# Side-chain changes in a nanobody designed against ferrous iron transport protein A

Target, bacterial ferrous iron transport protein A: MPPLRLRATPGATMDTQPDSMGAEQARSEGRAIPLTQLPSGAQARVVRVVHDADGHWRKLSALGIVPGTMLQLVQRFPTYALRTGLAMVAIDKQLAALIEVEPL

Starting binder, a 118-residue nanobody (VHH): QVQLQESGGGLVQPGGSLRLSCIASGRTISTYDVGWFRQVPGKERTFVSGINGNGGSTYYVNSVKGRFTISRDRAKNTVYLQMNSLKPEDTAVYYCAADDPTTGKEYWGQGTQVTVSS

This is the structural model for those sequences.
Amino acid sequence: MPPLRLRATPGATMDTQPDSMGAEQARSEGRAIPLTQLPSGAQARVVRVVHDADGHWRKLSALGIVPGTMLQLVQRFPTYALRTGLAMVAIDKQLAALIEVEPL
Amino acid sequence: QVQLQESGGGLVQPGGSLRLSCIASGRTISTYDVGWFRQVPGKERTFVSGINGNGGSTYYVNSVKGRFTISRDRAKNTVYLQMNSLKPEDTAVYYCAADDPTTGKEYWGQGTQVTVSS
Repeated sequence: MPPLRLRATPGATMDTQPDSMGAEQARSEGRAIPLTQLPSGAQARVVRVVHDADGHWRKLSALGIVPGTMLQLVQRFPTYALRTGLAMVAIDKQLAALIEVEPL
Repeated sequence: QVQLQESGGGLVQPGGSLRLSCIASGRTISTYDVGWFRQVPGKERTFVSGINGNGGSTYYVNSVKGRFTISRDRAKNTVYLQMNSLKPEDTAVYYCAADDPTTGKEYWGQGTQVTVSS
């Protein structure tokens, strides 16, 4: 049996986790999605980073992933590889679920 | 709703070749990101190779670059891993995984054993 480490949570949609509860109406023009639902290869702009209770969001800030950041999701295996300008950043799915993006 | 089944594993001598298949049923995975992983008993599963659903870009860990090739046959709803120049350290259970980009849902196969031994 494979370990459950790679099992998808339903994504950090705004309604599925207390820490990721974004009111979709309050935050978006109906276009923001969790990064975990962005097709690989697609580009997007970060519109919000969920501030989880354990403070993992701070790692994203340290990596330059903040509202307004433009990124490309290059791949999601083994981790989410994001191109931000000339930099390549790798984050796990739990961190990726904190990022809400507007696809371009 | 998607089921993945690996096949093509077996016993092979060093330097040999095998082709693994990851066959999907229930729904097409033509737009899914698909990856191959491997696991030796008692150790963590590790990534081997992946192929993006969008654009079809492929990627590999360094230890298999030049020896392994991942590919997709959309008509057969199947992803392959061609494994050439096999080494004893490639011995593992190989798993495929697929990620639905519209839901973020992951699917895993049951695994196929690859044994590289004299």

Residues are numbered sequentially along each chain, not by an antibody scheme. All structures and binding effects described here were computed, and none was measured.

The starting design sat on a target loop containing R76, F77 and P78, flanked by V74 and Q75 in a strand, S40 in another loop and K93 in a helix. The aromatic ring of target F77 lay against binder residues D33, F37, F47, Y59, A97 and D99. Around it, binder D33, N52 and N54 formed hydrogen bonds, and binder D33, D99 and E106 formed salt bridges. Each round modified the best design so far and was compared with it.

## Round 1: D33Y

Predicted binding after D33Y was weaker. Binder D33, in CDR1, had formed a salt bridge with target R76, hydrogen-bonded to S40 and packed against R76 and F77. Tyrosine removed the charge and added bulk, either of which could have mattered. The variant had no reliable pose, so its contacts were unknown, and the starting design was kept.

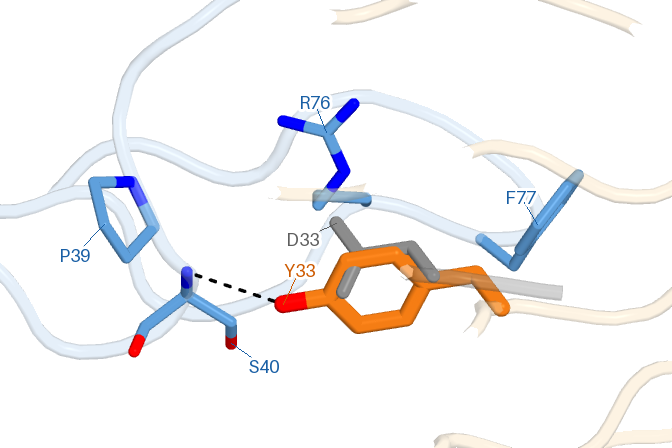
D33Y near target S40, R76 and F77, with the old side chain gray, the new one orange and target residues blue. Only one of the repeated predictions is pictured each time, with dashes for its possible hydrogen bonds; the text follows the consensus of the predictions, so the two can differ.

## Round 2: D33W

For the D33W variant, the computed result was a loss of binding relative to the starting design. Tryptophan can stack against arginine or phenylalanine, but it cannot replace the salt bridge to target R76. No dependable pose emerged, and the change was dropped.

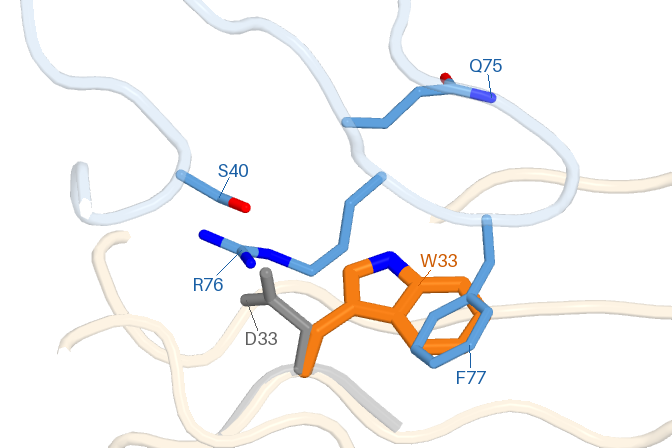
D33W laid onto the earlier pose, near target S40, R76 and F77.

## Round 3: P101S and G104L

With P101S and G104L in CDR3, modelled binding appeared diminished. Binder P101 had only grazed target T36 to P39 and R76, while the backbone of G104 had hydrogen-bonded to target K93. Replacing proline and glycine alters the shapes a loop can adopt, but with the pose uncertain, neither change could be singled out. Both were discarded.

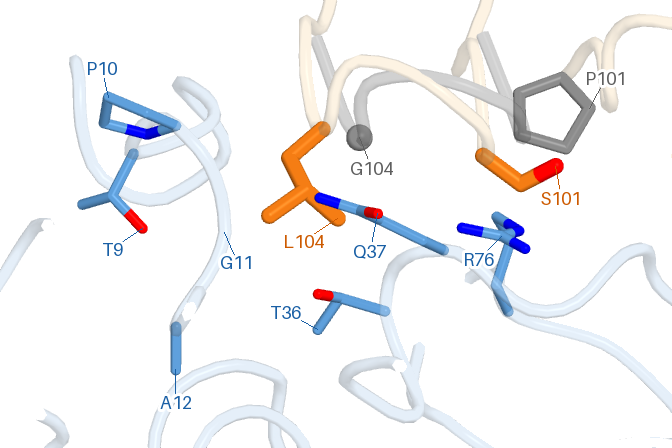
P101S and G104L laid onto the earlier pose, near target T36, Q37 and R76.

## Round 4: D99P and G104E

Carrying D99P and G104E, the predicted complex appeared far less stable than the starting one. Binder D99, in CDR3, had packed against target R76 and F77 and formed salt bridges with R76 and K93. Proline removed that charge, and both changes could have distorted the loop. The binder could not be placed with confidence, and neither change was kept.

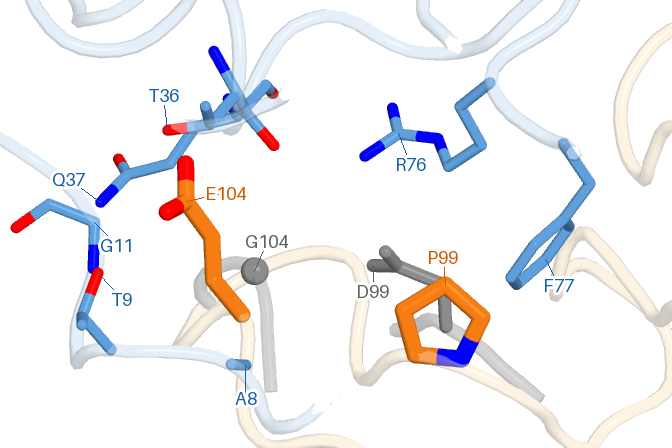
D99P and G104E laid onto the earlier pose, near target T36, R76 and F77.

## Round 5: D33N and Y59R

Computed binding after D33N and Y59R was weaker. Asparagine preserved the size of binder D33 but not its charge. Arginine replaced the CDR2 ring that had rested on target Q75 and F77, bringing positive charge near R76. Either could have been costly, but no reliable pose was obtained, and the pair was set aside.

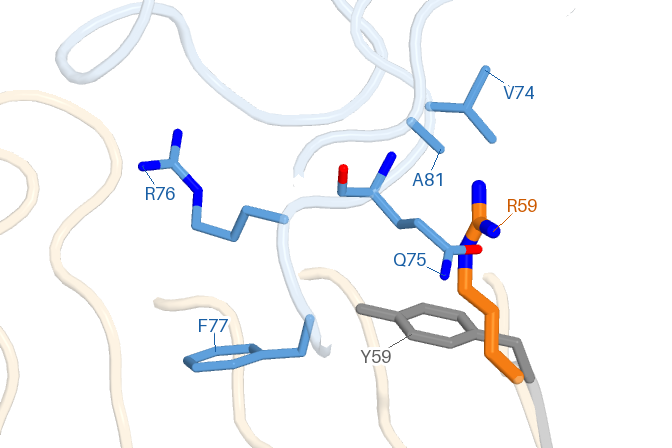
Y59R laid onto the earlier pose, near target Q75, R76 and F77.

## Round 6: D33F and N52T

The variant with D33F and N52T showed a predicted loss of binding. Binder N52, in CDR2, had lain against target S40 and hydrogen-bonded to the backbone of V74. The shorter, branched threonine might not reach that backbone, and phenylalanine could not supply the polar contacts of binder D33. The pose was unresolved, and the starting design stood.

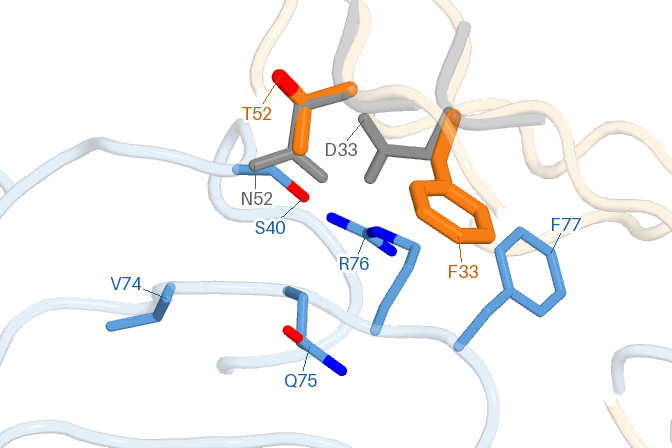
D33F and N52T laid onto the earlier pose, near target S40, V74 and R76.

## Round 7: N52Y and E106W

In the presence of N52Y and E106W, predicted binding appeared greatly diminished. Large aromatics replaced both the binder amide that had bonded to the target V74 backbone and the CDR3 glutamate that had paired with target K93. No trustworthy pose showed how the loss was shared, and both changes were dropped.

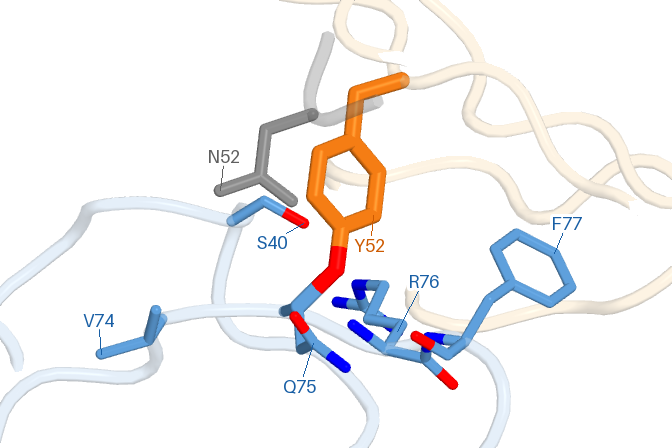
N52Y near target S40, V74 and Q75.

## Round 8: Y59R and E106H

With Y59R and E106H, the modelled complex appeared less stable than the starting one. The binder gave up its tyrosine against target Q75 and F77 and its glutamate opposite K93. It also became more positive, which may have suited this basic patch poorly. The pose was again uncertain, and neither change was retained.

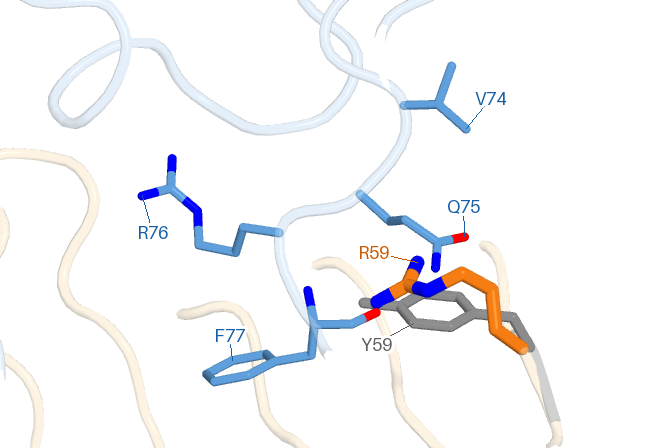
Y59R laid onto the earlier pose, near target Q75, R76 and F77.

## Round 9: E106S

Predicted binding after E106S was weaker, and the change was not kept. Short, neutral serine could not reproduce the salt bridge to target K93. Although no firm pose was found, this isolated change suggested that the glutamate helped hold the starting design in place.

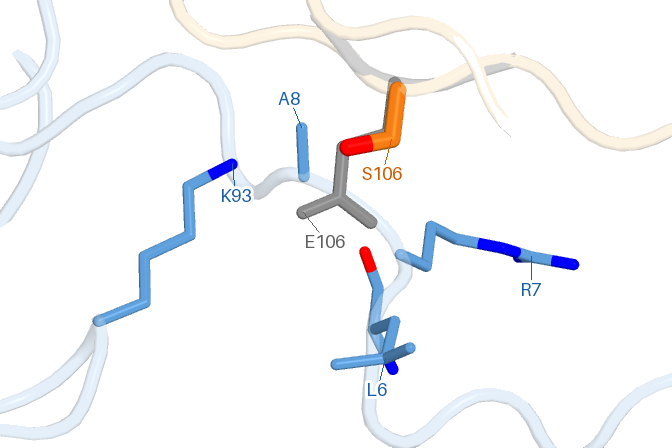
E106S laid onto the earlier pose, near target L6, R7, A8 and K93.

## Round 10: D33K

For D33K, the computed outcome was a loss relative to the starting design, which remained the best so far. Lysine put a positive charge where aspartate had paired with target R76, and no reliable pose resulted. Repulsion was plausible, but neutral replacements had also lost, so the missing carboxylate was the simpler common explanation.

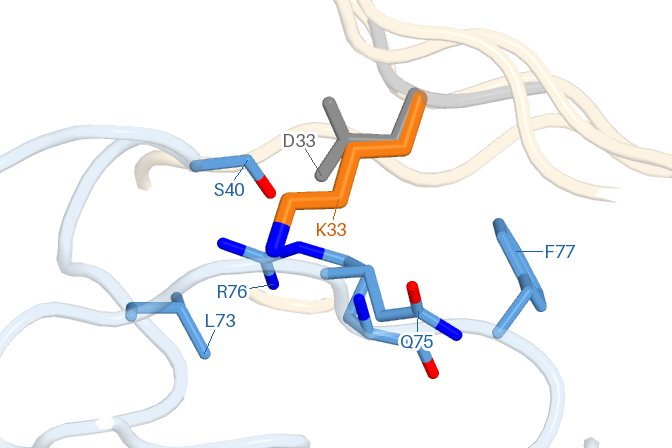
D33K laid onto the earlier pose, near target S40, R76 and F77.

## Round 11: T103R

In the presence of T103R, predicted binding appeared enhanced. In CDR3, the threonine had only brushed target Q37, and the arginine made similarly faint contact with target Q17 and P18. The pose shifted, so that binder P101 settled against target Q37 while binder G104 lost its backbone hydrogen bond to K93. The arginine's own contacts did not explain the gain, which may have come from this repositioning. T103R was carried forward.

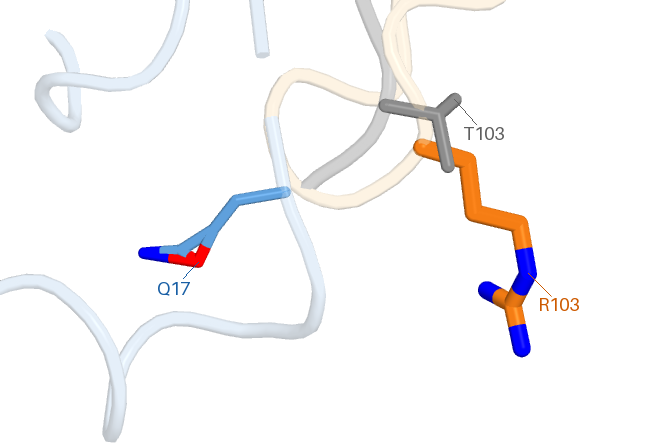
T103R near target Q17, with the old binder laid onto the new pose.

## Round 12: D33Y and G104S

Carrying D33Y and G104S, the computed complex appeared far less stable than the best design so far. Binder D33 had still been bonded to target S40 and R76, whereas G104 now only skimmed target Q17 and K93. D33Y had already lost on its own, but the share due to serine was unknown. No dependable pose emerged, and both were discarded.

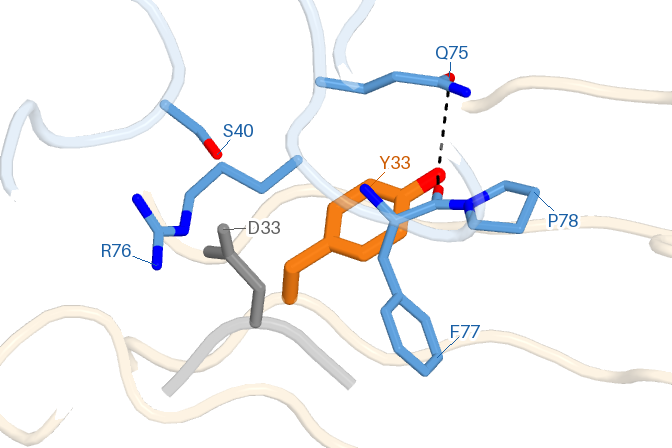
D33Y near target S40, R76 and F77.

## Round 13: N52W

Modelled binding after N52W was much weaker. The small asparagine had fitted against target S40 while bonding to the V74 backbone, an arrangement that a bulky indole was unlikely to reproduce. The variant could not be placed reliably and was rejected.

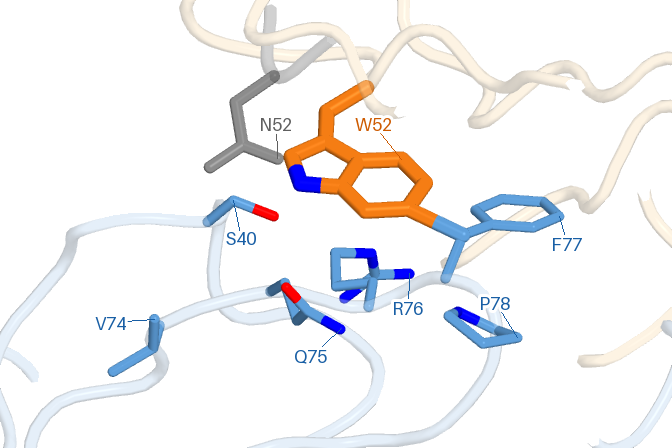
N52W near target S40, V74 and Q75.

## Round 14: P101Y

The P101Y variant showed a large predicted gain in binding over the best design so far. Proline had packed only against target Q37, whereas tyrosine, in a shifted pose, lay against Q37, L38, P39 and R76. Its broad ring probably covered loop surface that proline could not reach. P101Y was carried forward with T103R.

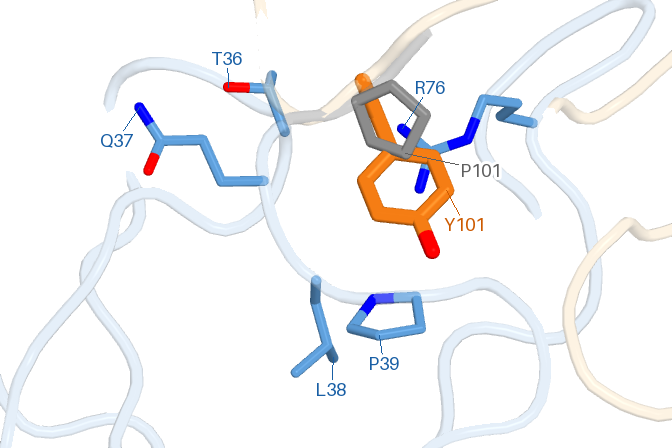
P101Y near target Q37, L38, P39 and R76.

## Round 15: D99Y and T102R

With D99Y and T102R, computed binding appeared enhanced. By this stage binder D99 packed against target R76 and F77 without its original salt bridges. Tyrosine kept that packing, extended it to target T36 and hydrogen-bonded to the T36 backbone. Binder T102 had made no persistent contact, and arginine there only grazed target S20 and Q37.

Packing was lost between binder N54 and target P39, and between binder Y101 and target R76. The new contacts pointed toward Y99, but the two changes were not tested separately. Both were carried forward.

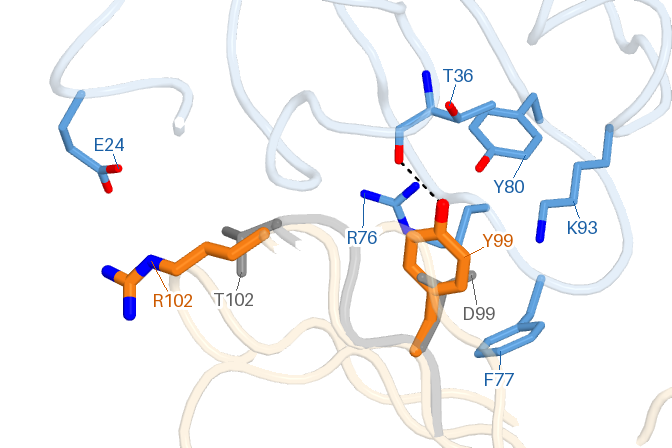
D99Y and T102R near target T36, R76 and F77, with the old binder laid onto the new pose.

## Round 16: R27Q

Carrying R27Q, the predicted complex appeared about as stable as the best design so far. The pose shifted, but neither side chain at this CDR1 position made lasting contact with the target, consistent with the neutral result. Binder R27 was retained.

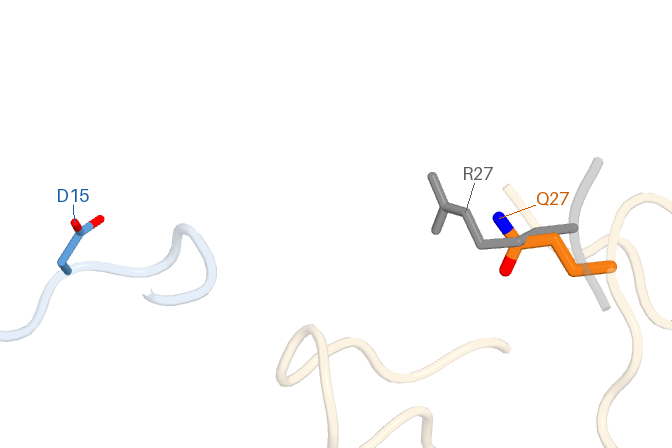
R27Q shown with target D15.

## Round 17: Y99H

Predicted binding after Y99H was weaker. Histidine kept the hydrogen bond to the target T36 backbone and the packing on R76 and F77, and added a hydrogen bond to R76, but it no longer packed against T36. Binder Y59 traded packing on target F77 for a hydrogen bond to its backbone, and binder E106 came to rest on F77. The new contacts apparently did not make up for the lost packing, and Y99 stayed.

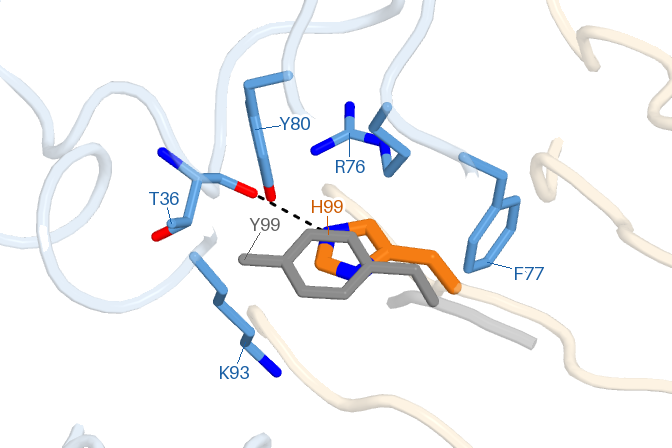
Y99H near target T36, R76 and F77.

## Round 18: N52P

For N52P, the modelled result was a large loss of binding. The pose moved, the hydrogen bond to the target V74 backbone disappeared, and proline scarcely reached S40. Since both a small ring and a large one had lost here, the asparagine's amide seemed to matter beyond its size. Binder N52 was kept.

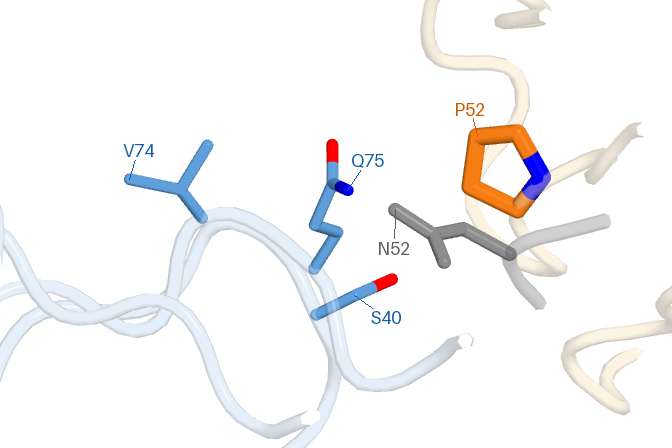
N52P near target S40, V74 and Q75.

## Round 19: Y99K

In the presence of Y99K, predicted binding appeared sharply diminished. In a shifted pose, lysine still packed against target R76 and F77 but lost both the hydrogen bond and the packing at T36. Its charge may also have been unfavorable beside target R76 and K93. The change was dropped.

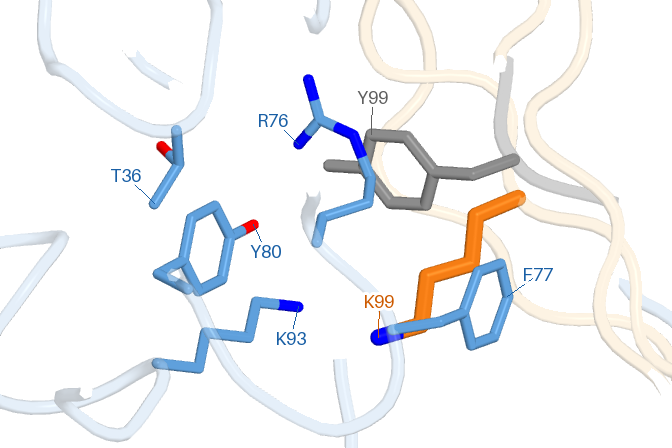
Y99K near target T36, R76, F77 and K93.

## The final design

The best design overall came from round 15 and carried D99Y, P101Y, T102R and T103R, all in CDR3. Its predicted binding was far stronger than that of the starting design, and its interface was modelled with confidence.

Final sequence: QVQLQESGGGLVQPGGSLRLSCIASGRTISTYDVGWFRQVPGKERTFVSGINGNGGSTYYVNSVKGRFTISRDRAKNTVYLQMNSLKPEDTAVYYCAAYDYRRGKEYWGQGTQVTVSS

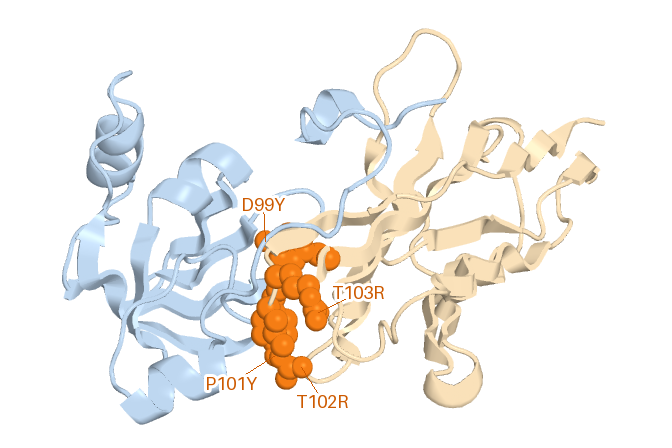
The whole final complex, with the target pale blue, the binder pale orange and the side chains that differ from the start as orange spheres.

## What the target wants from a binder

The predictions favored a nonpolar, largely aromatic seat for target F77, supplied by binder F37, F47, Y59, A97 and Y99, with precise polar contacts alongside. Binder position 33 called for aspartate, facing target R76 and S40, and position 52 for asparagine, reaching the V74 backbone. Binder N54, which bonded to the target S40 backbone, was never varied, nor were framework residues R45, Y95 and W108, which rested on target M1 or P3.

In CDR3, the predictions favored tyrosines against the target loop from T36 to P39. Binder Y101 covered Q37 to P39, while Y99 both packed on T36 and bonded to its backbone. Arginine helped at binder position 103 and accompanied a gain at 102, without a clear contact-based reason.

The changes to avoid, by these predictions, were replacing binder D33 or N52 and putting histidine or, especially, lysine in place of Y99. Replacing binder Y59 or G104 also lost, though only in paired changes. Binder E106 appeared useful in the starting pose, but its salt bridge to target K93 was not among the final contacts.